The target was a bacterial SRPBCC family protein. Its binding site combined a largely hydrophobic helical stretch with neighboring strands and loops, and included several arginines.

Target sequence: MKLRHSVVIRRPIAEVFAFVTDLRNETRWQPEIRCVTLEGPIEEGAIFREERVTFGRRFAWRFRITRFDPPRAITIETISMSAGALPYRGSRRFVAVAGGTEVIEEGELALPWALRPFAPLLARLSQRPVRQAYARLKGMLEATPELPVRIAARRVAA

Starting minibinder, 81 residues: SREEKIAENKKLLEQAKALVKKQNAGVTSPEGKASIEFTLEILSAMIDYLDNPDDIDNDEDLDDQLKAIAVEFFAAAKEHQ

Co-folded model of the target and the binder:
Amino acid sequence: MKLRHSVVIRRPIAEVFAFVTDLRNETRWQPEIRCVTLEGPIEEGAIFREERVTFGRRFAWRFRITRFDPPRAITIETISMSAGALPYRGSRRFVAVAGGTEVIEEGELALPWALRPFAPLLARLSQRPVRQAYARLKGMLEATPELPVRIAARRVAA
Amino acid sequence: SREEKIAENKKLLEQAKALVKKQNAGVTSPEGKASIEFTLEILSAMIDYLDNPDDIDNDEDLDDQLKAIAVEFFAAAKEHQ
């Protein structure tokens, strides 16, 4: 099942990229994500763990960062997961545009055979929570006062 | 009516859940059981979604697509037997 979403955030690309790719921030704008654990610095080849609660059930993934191209892109793919979780591969791209940064998420979720005919419906069901998550991200970043680069970098490095 | 299409589609999704349970009744591995349970949870979430007519993505085009999807599901499930 293919997933795509984009949003324009009225902040500089370096700030948007740094916030989004500090994967510990995922819990701040994606309410279903309960925990993100880094196994080292954020870079190509790094592994991180994500725990998510969906429909009252806890699922966990270990992802590898397969592309890390500051300030333009990050790509992840599943290397292991808890029972019942679905494999995910996807990327976020960051494009400087007039008035800010366009963040583009494109990904693929592997469906079990029973759900494959329902892929169009599942994609529709996912649009609202994905749209709401990215609206939270936009609101958070746009509400942050503009700061000198050193102060902005300190905030993102948390 | 839209209400009639929704009621029919909820019935089709309940039938799909029953078929998934029946066809996988012999699955014993933890991975297989968890996959079946997640599949049933997703089908249940689809049923619940049909009761949210205010959602921008829940329209009559969806009602018609869901009926076509359910027909395809029952055909695919037969091939897995």

The binder's second and third helices supplied most of the starting interface, with the loop between them facing target Arg124 and Arg128. All structures and binding outcomes here were computed, not measured. Each variant was compared with the template, the best design up to that point.

## Variant 1: Ala34 and Tyr49

Swapping binder alanine 34 to valine and tyrosine 49 to leucine lowered predicted affinity. These second-helix residues had rested on target Ala83 and Leu125, respectively. The variant could not be placed reliably, and neither swap could be blamed alone.

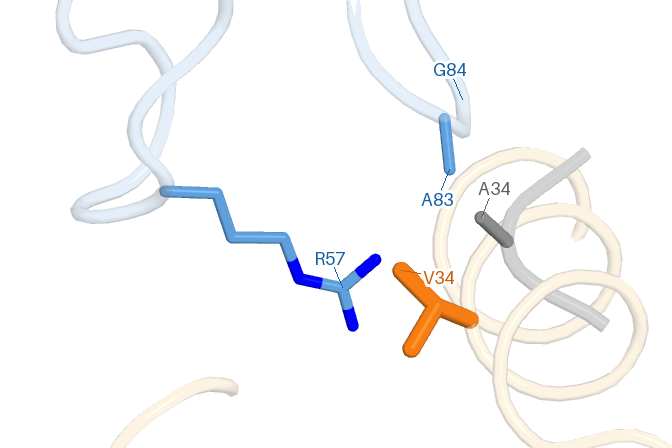
Binder alanine 34 (gray) to valine (orange), with target Arg57, Ala83 and Gly84 (blue). Only one of the repeated predictions is pictured each time, with dashes for its possible hydrogen bonds; some don't hold up in repeat predictions, and the text doesn't count them.

## Variant 2: Tyr49

With tyrosine 49 changed to arginine, the binder scored below the template. Its pose was uncertain, but a charged side chain plausibly suited target Leu125 less well than an aromatic ring.

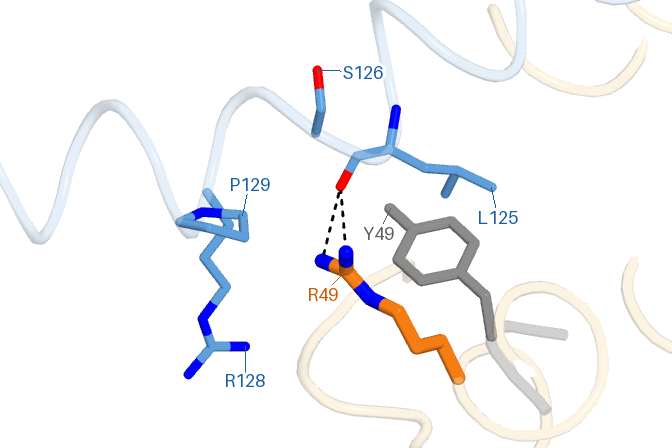
Tyrosine 49 to arginine, with target Leu125, Ser126, Arg128 and Pro129.

## Variant 3: Phe38 and Ala45

The predicted effect of swapping phenylalanine 38 to tyrosine and alanine 45 to isoleucine was negative. Both second-helix residues had touched target Phe55, and the phenylalanine also reached target Phe59 and Leu86. Added bulk may have crowded this patch, although no dependable pose was available to show it.

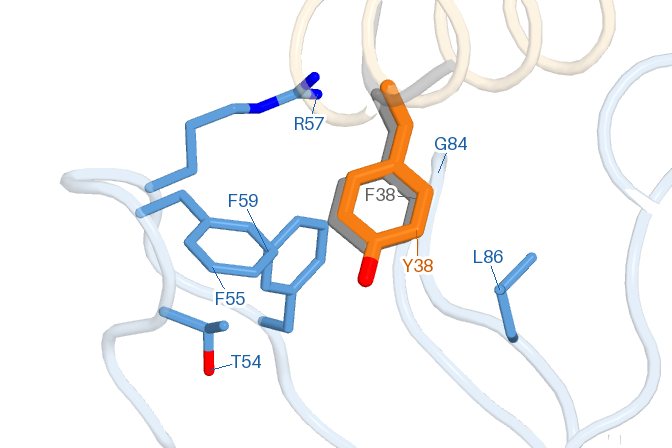
Phenylalanine 38 to tyrosine, with target Phe55, Arg57, Phe59 and Leu86.

## Variant 4: Met46

Predicted affinity rose when methionine 46 was swapped to leucine, and this variant became the template. From the second helix, methionine had reached target Phe118, Leu121, Leu122 and Leu125, whereas leucine kept only Phe118 and Leu122. The contacts did not explain the gain, though a less flexible side chain may have been easier to hold in place.

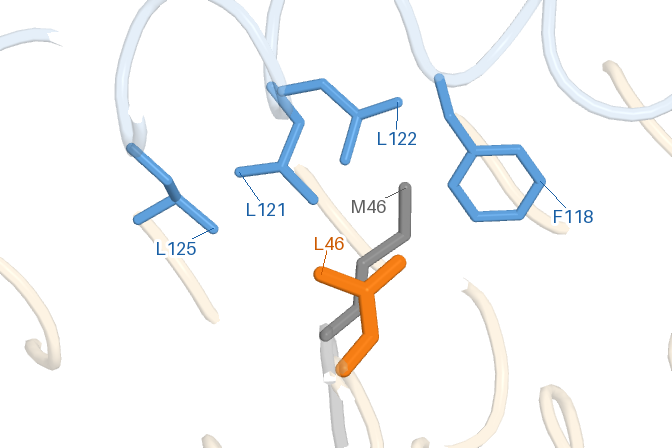
Methionine 46 to leucine, with target Phe118, Leu121, Leu122 and Leu125.

## Variant 5: Tyr49

On the new template, swapping tyrosine 49 to arginine was predicted to weaken binding. Arginine still lay against target Leu125, but the template's salt bridge from binder Asp57 to target Arg128 disappeared. Positive charge may have been unwelcome near the target's arginines.

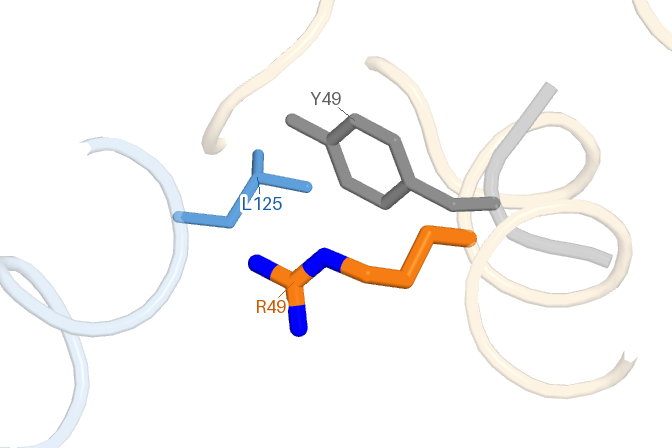
Tyrosine 49 to arginine, with target Leu125.

## Variant 6: Asp59

Changing aspartate 59 to lysine in the binder's loop lowered predicted affinity. The salt bridge to target Arg124 was lost, as was the one between binder Asp57 and target Arg128. The charge reversal apparently outweighed new packing elsewhere on target Phe55 and Leu121.

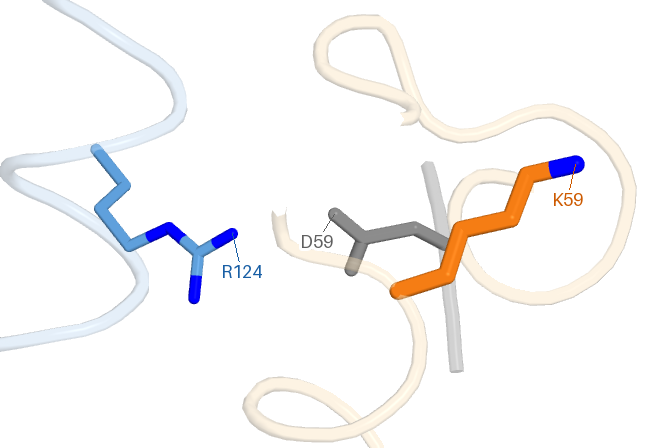
Aspartate 59 to lysine, with target Arg124.

## Variant 7: Leu62

The swap of leucine 62 to arginine, in the third helix, scored below the template. Leucine had nestled against target Leu121 and Arg124, while arginine only grazed Leu121, and binder Asp57 again lost its salt bridge. Poorer packing and charge repulsion may both have contributed.

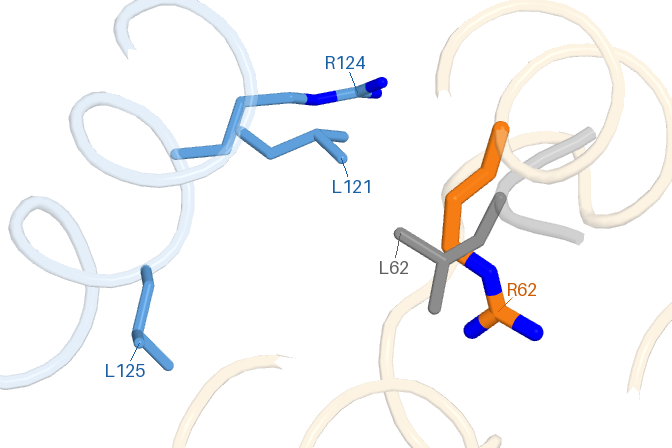
Leucine 62 to arginine, with target Leu121, Arg124 and Leu125.

## Variant 8: Phe38

Swapping phenylalanine 38 to methionine left predicted affinity about the same, and the template was retained. The ring had contacted target Phe59, Leu86 and Leu115. Methionine kept only Phe59, suggesting that the ring's broader reach brought little net benefit.

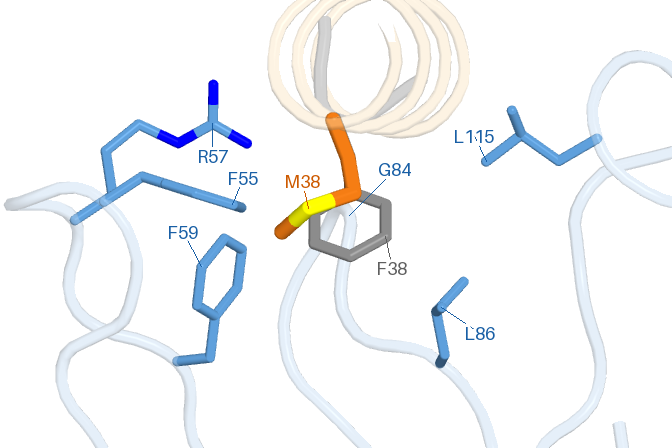
Phenylalanine 38 to methionine, with target Phe55, Phe59, Leu86 and Leu115.

## Variant 9: Leu62

With leucine 62 changed to valine, the binder was predicted to bind more weakly. Valine touched target Arg124 but not Leu121, and binder Asp57 lost its bridge to target Arg128. As with arginine here, losing a firm hold on Leu121 was a likely cost.

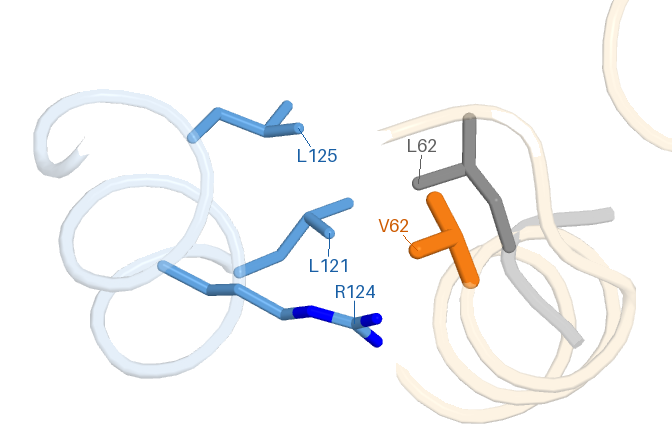
Leucine 62 to valine, with target Leu121, Arg124 and Leu125.

## Variant 10: Ile69

Changing isoleucine 69 to alanine had a positive predicted effect, and the swap was carried forward. In the third helix, isoleucine had met target Pro117, Phe118 and Leu121. Alanine touched only Phe118, while binder Leu46 gained contact with target Leu121. The smaller side chain may have let the helices settle together more comfortably.

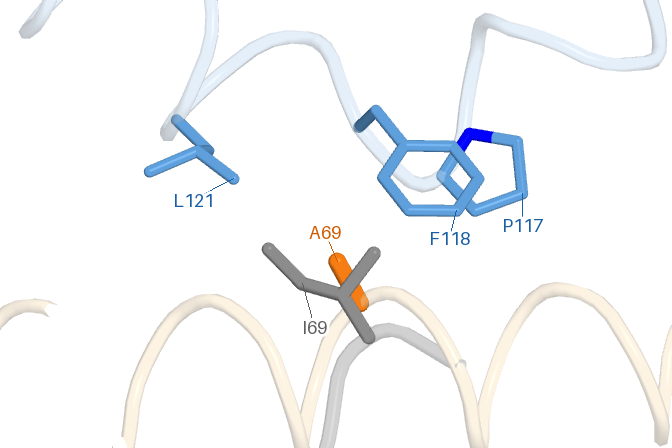
Isoleucine 69 to alanine, with target Pro117, Phe118 and Leu121.

## Variant 11: Glu41 and Gln65

Predicted affinity fell when glutamate 41 was swapped to asparagine and glutamine 65 to alanine. The second-helix glutamate had formed a salt bridge with target Arg57, and the third-helix glutamine had leaned on target Leu121 and hydrogen-bonded to Arg124. Both replacements made only glancing contact, so either loss could have been responsible.

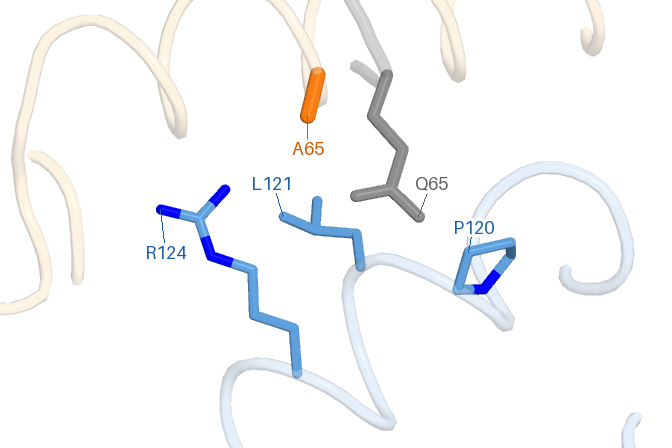
Glutamine 65 to alanine, with target Pro120, Leu121 and Arg124.

## Variant 12: Ala70

The third-helix swap of alanine 70 to leucine scored about level with the template and was not kept. Binder Leu70 and Leu66 now pressed on target Phe118, and binder Asp55 paired with target Arg128. However, binder Leu46 parted from target Leu121 and Leu122, perhaps cancelling those gains.

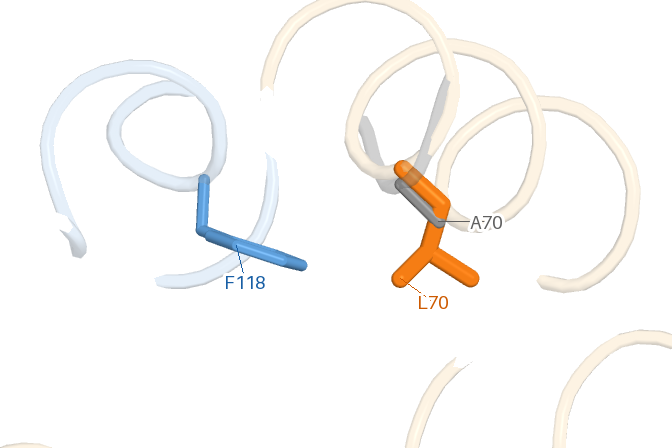
Alanine 70 to leucine, with target Phe118.

## Variant 13: Glu37

Swapping glutamate 37 to proline had a negative predicted effect. The salt bridge to target Arg57 vanished, and binder Ala34 left target Ala83. Proline lacks both the charge and a backbone amide hydrogen, so it may also have distorted the second helix.

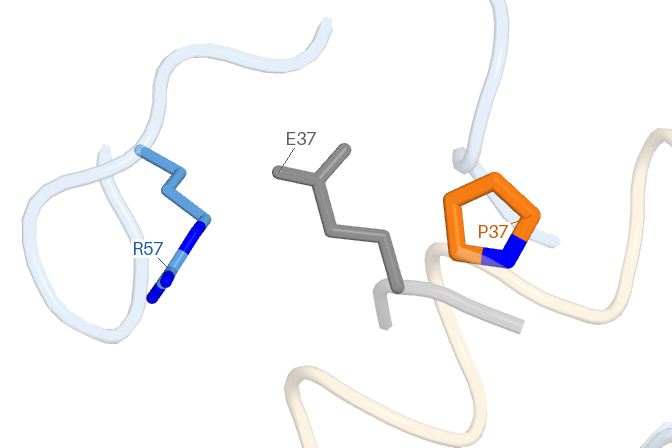
Glutamate 37 to proline, with target Arg57.

## Variant 14: Ala34

Changing alanine 34 to asparagine reduced predicted affinity. Packing against target Ala83 gave way to hydrogen bonds with the backbone of target Gly84 and Ala85, and binder Leu46 lost touch with target Leu121. The new bonds may not have repaid the cost of stripping water from the amide.

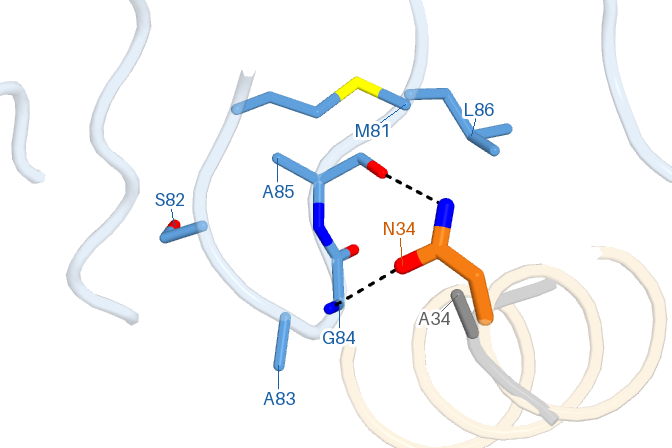
Alanine 34 to asparagine, with the old binder overlaid on the new pose beside target Ala83, Gly84 and Ala85.

## Variant 15: Thr39

Predicted binding was essentially unchanged by swapping threonine 39 to serine, so the template stood. Either residue reached target Leu115 from the second helix, suggesting that threonine's methyl group was dispensable.

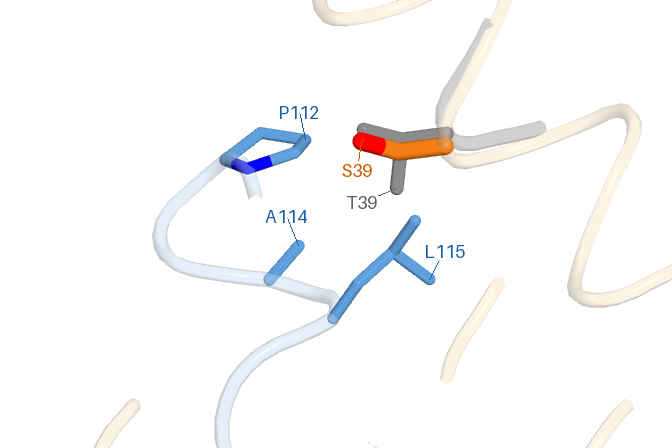
Threonine 39 to serine, with target Pro112, Ala114 and Leu115.

## Variant 16: Phe38 and Ile56

With phenylalanine 38 swapped to alanine and isoleucine 56 to proline, the binder was predicted to bind more tightly and became the template. Alanine sat against target Gly84, giving up the ring's hydrophobic contacts. In the loop, proline rested on target Arg128, which isoleucine had only brushed.

The second helix also changed partners. Binder Glu41 reached target Phe59, binder Ile42 traded target Phe55 for Leu86, and binder Ala34 left target Ala83. Binder Asp48 gained a salt bridge to target Arg57 as binder Glu37 lost its own. A reseated helix or a stiffer loop could explain the gain, but neither swap was tested alone.

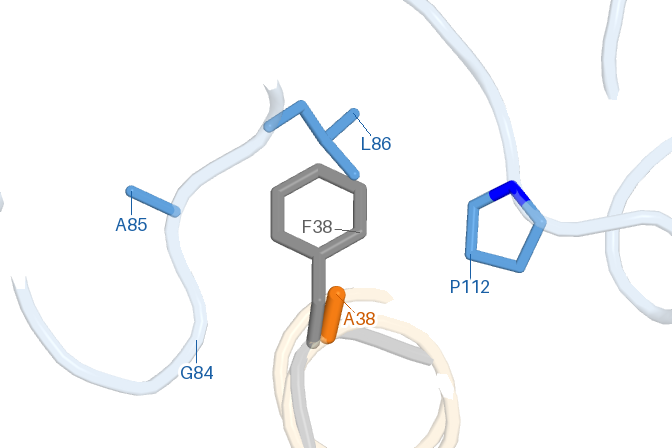
Phenylalanine 38 to alanine, with the old binder overlaid on the new pose beside target Gly84, Ala85, Leu86 and Pro112.

## Variant 17: Leu13 and Asp57

Swapping leucine 13 to glutamate and aspartate 57 to asparagine lowered predicted affinity. The first-helix leucine had touched target Phe118, while the loop aspartate had formed a salt bridge with target Arg128 and a backbone hydrogen bond to Arg124. Neither replacement held a lasting contact, and binder Pro56 and Leu62 also lost packing. Adding charge near an aromatic ring and removing it beside an arginine were both plausible causes.

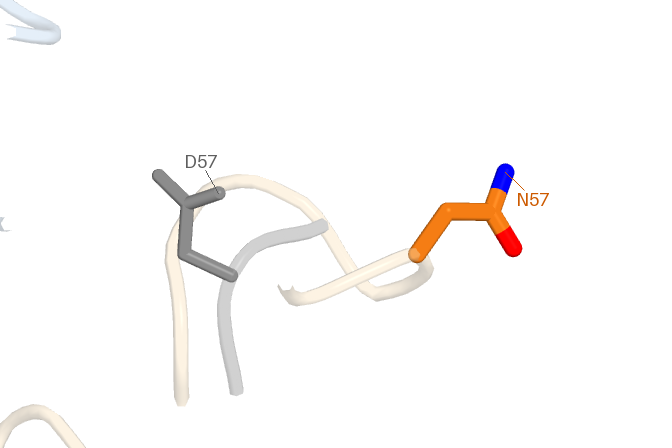
Aspartate 57 to asparagine, with the old binder overlaid on the new pose and no target residue near enough to draw.

## Variant 18: Thr39

The swap of threonine 39 to isoleucine scored below the template. Isoleucine kept target Leu115 and added Pro112 and Ala114, but binder Ile42 lost target Leu86. Since serine had been tolerated on an earlier template, the added bulk may have nudged the helix out of position.

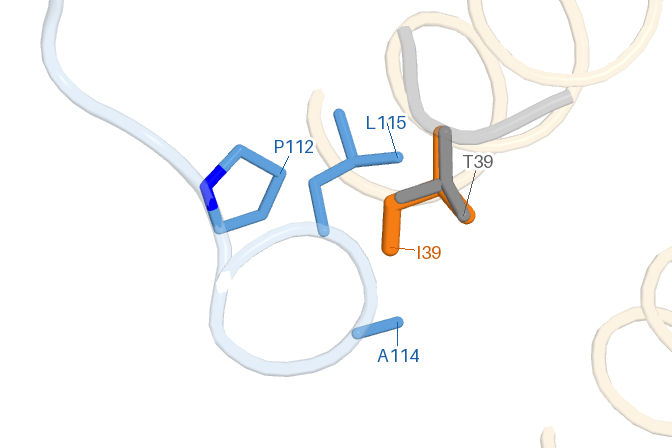
Threonine 39 to isoleucine, with target Pro112, Ala114 and Leu115.

## The final design and the target's preferences

Variant 16 was the best design and scored far above the start. It carried methionine 46 to leucine, isoleucine 69 to alanine, phenylalanine 38 to alanine and isoleucine 56 to proline, and its interface was predicted with confidence.

Final sequence: SREEKIAENKKLLEQAKALVKKQNAGVTSPEGKASIEATLEILSALIDYLDNPDDPDNDEDLDDQLKAAAVEFFAAAKEHQ

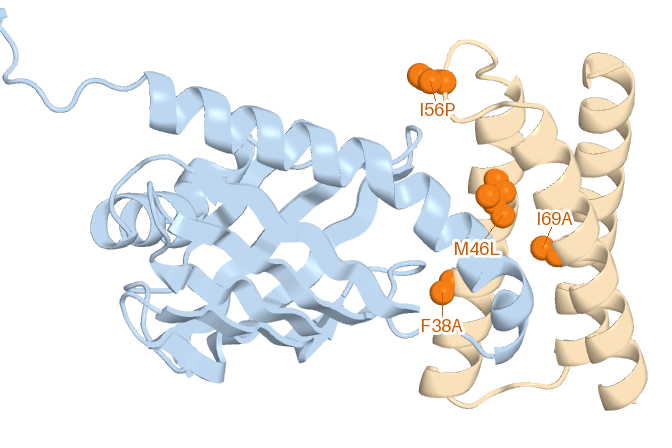
The final complex, with the target pale blue, the binder pale orange and side chains differing from the start as orange spheres.

The predictions favored a hydrophobic binder face of moderate bulk. Binder Leu13, Ile42, Leu43, Leu46, Leu66, Ala69 and Phe73 covered the patch around target Leu115, Phe118, Leu121 and Leu122. Leucine was preferred at binder positions 46 and 62, tyrosine at 49 and alanine at 69. Threonine or serine suited position 39, and alanine at 38 was favored together with proline at 56.

Around this core, the predictions favored acidic and polar partners for the target's arginines: binder Glu41 and Asp48 for target Arg57, binder Asp59 and Gln65 for target Arg124, and binder Asp57 for target Arg128. They disfavored positive charge at binder positions 49, 59 and 62, a shorter side chain at 62, proline at 37, and the larger residues tried at 34 and 39, even where these added contacts.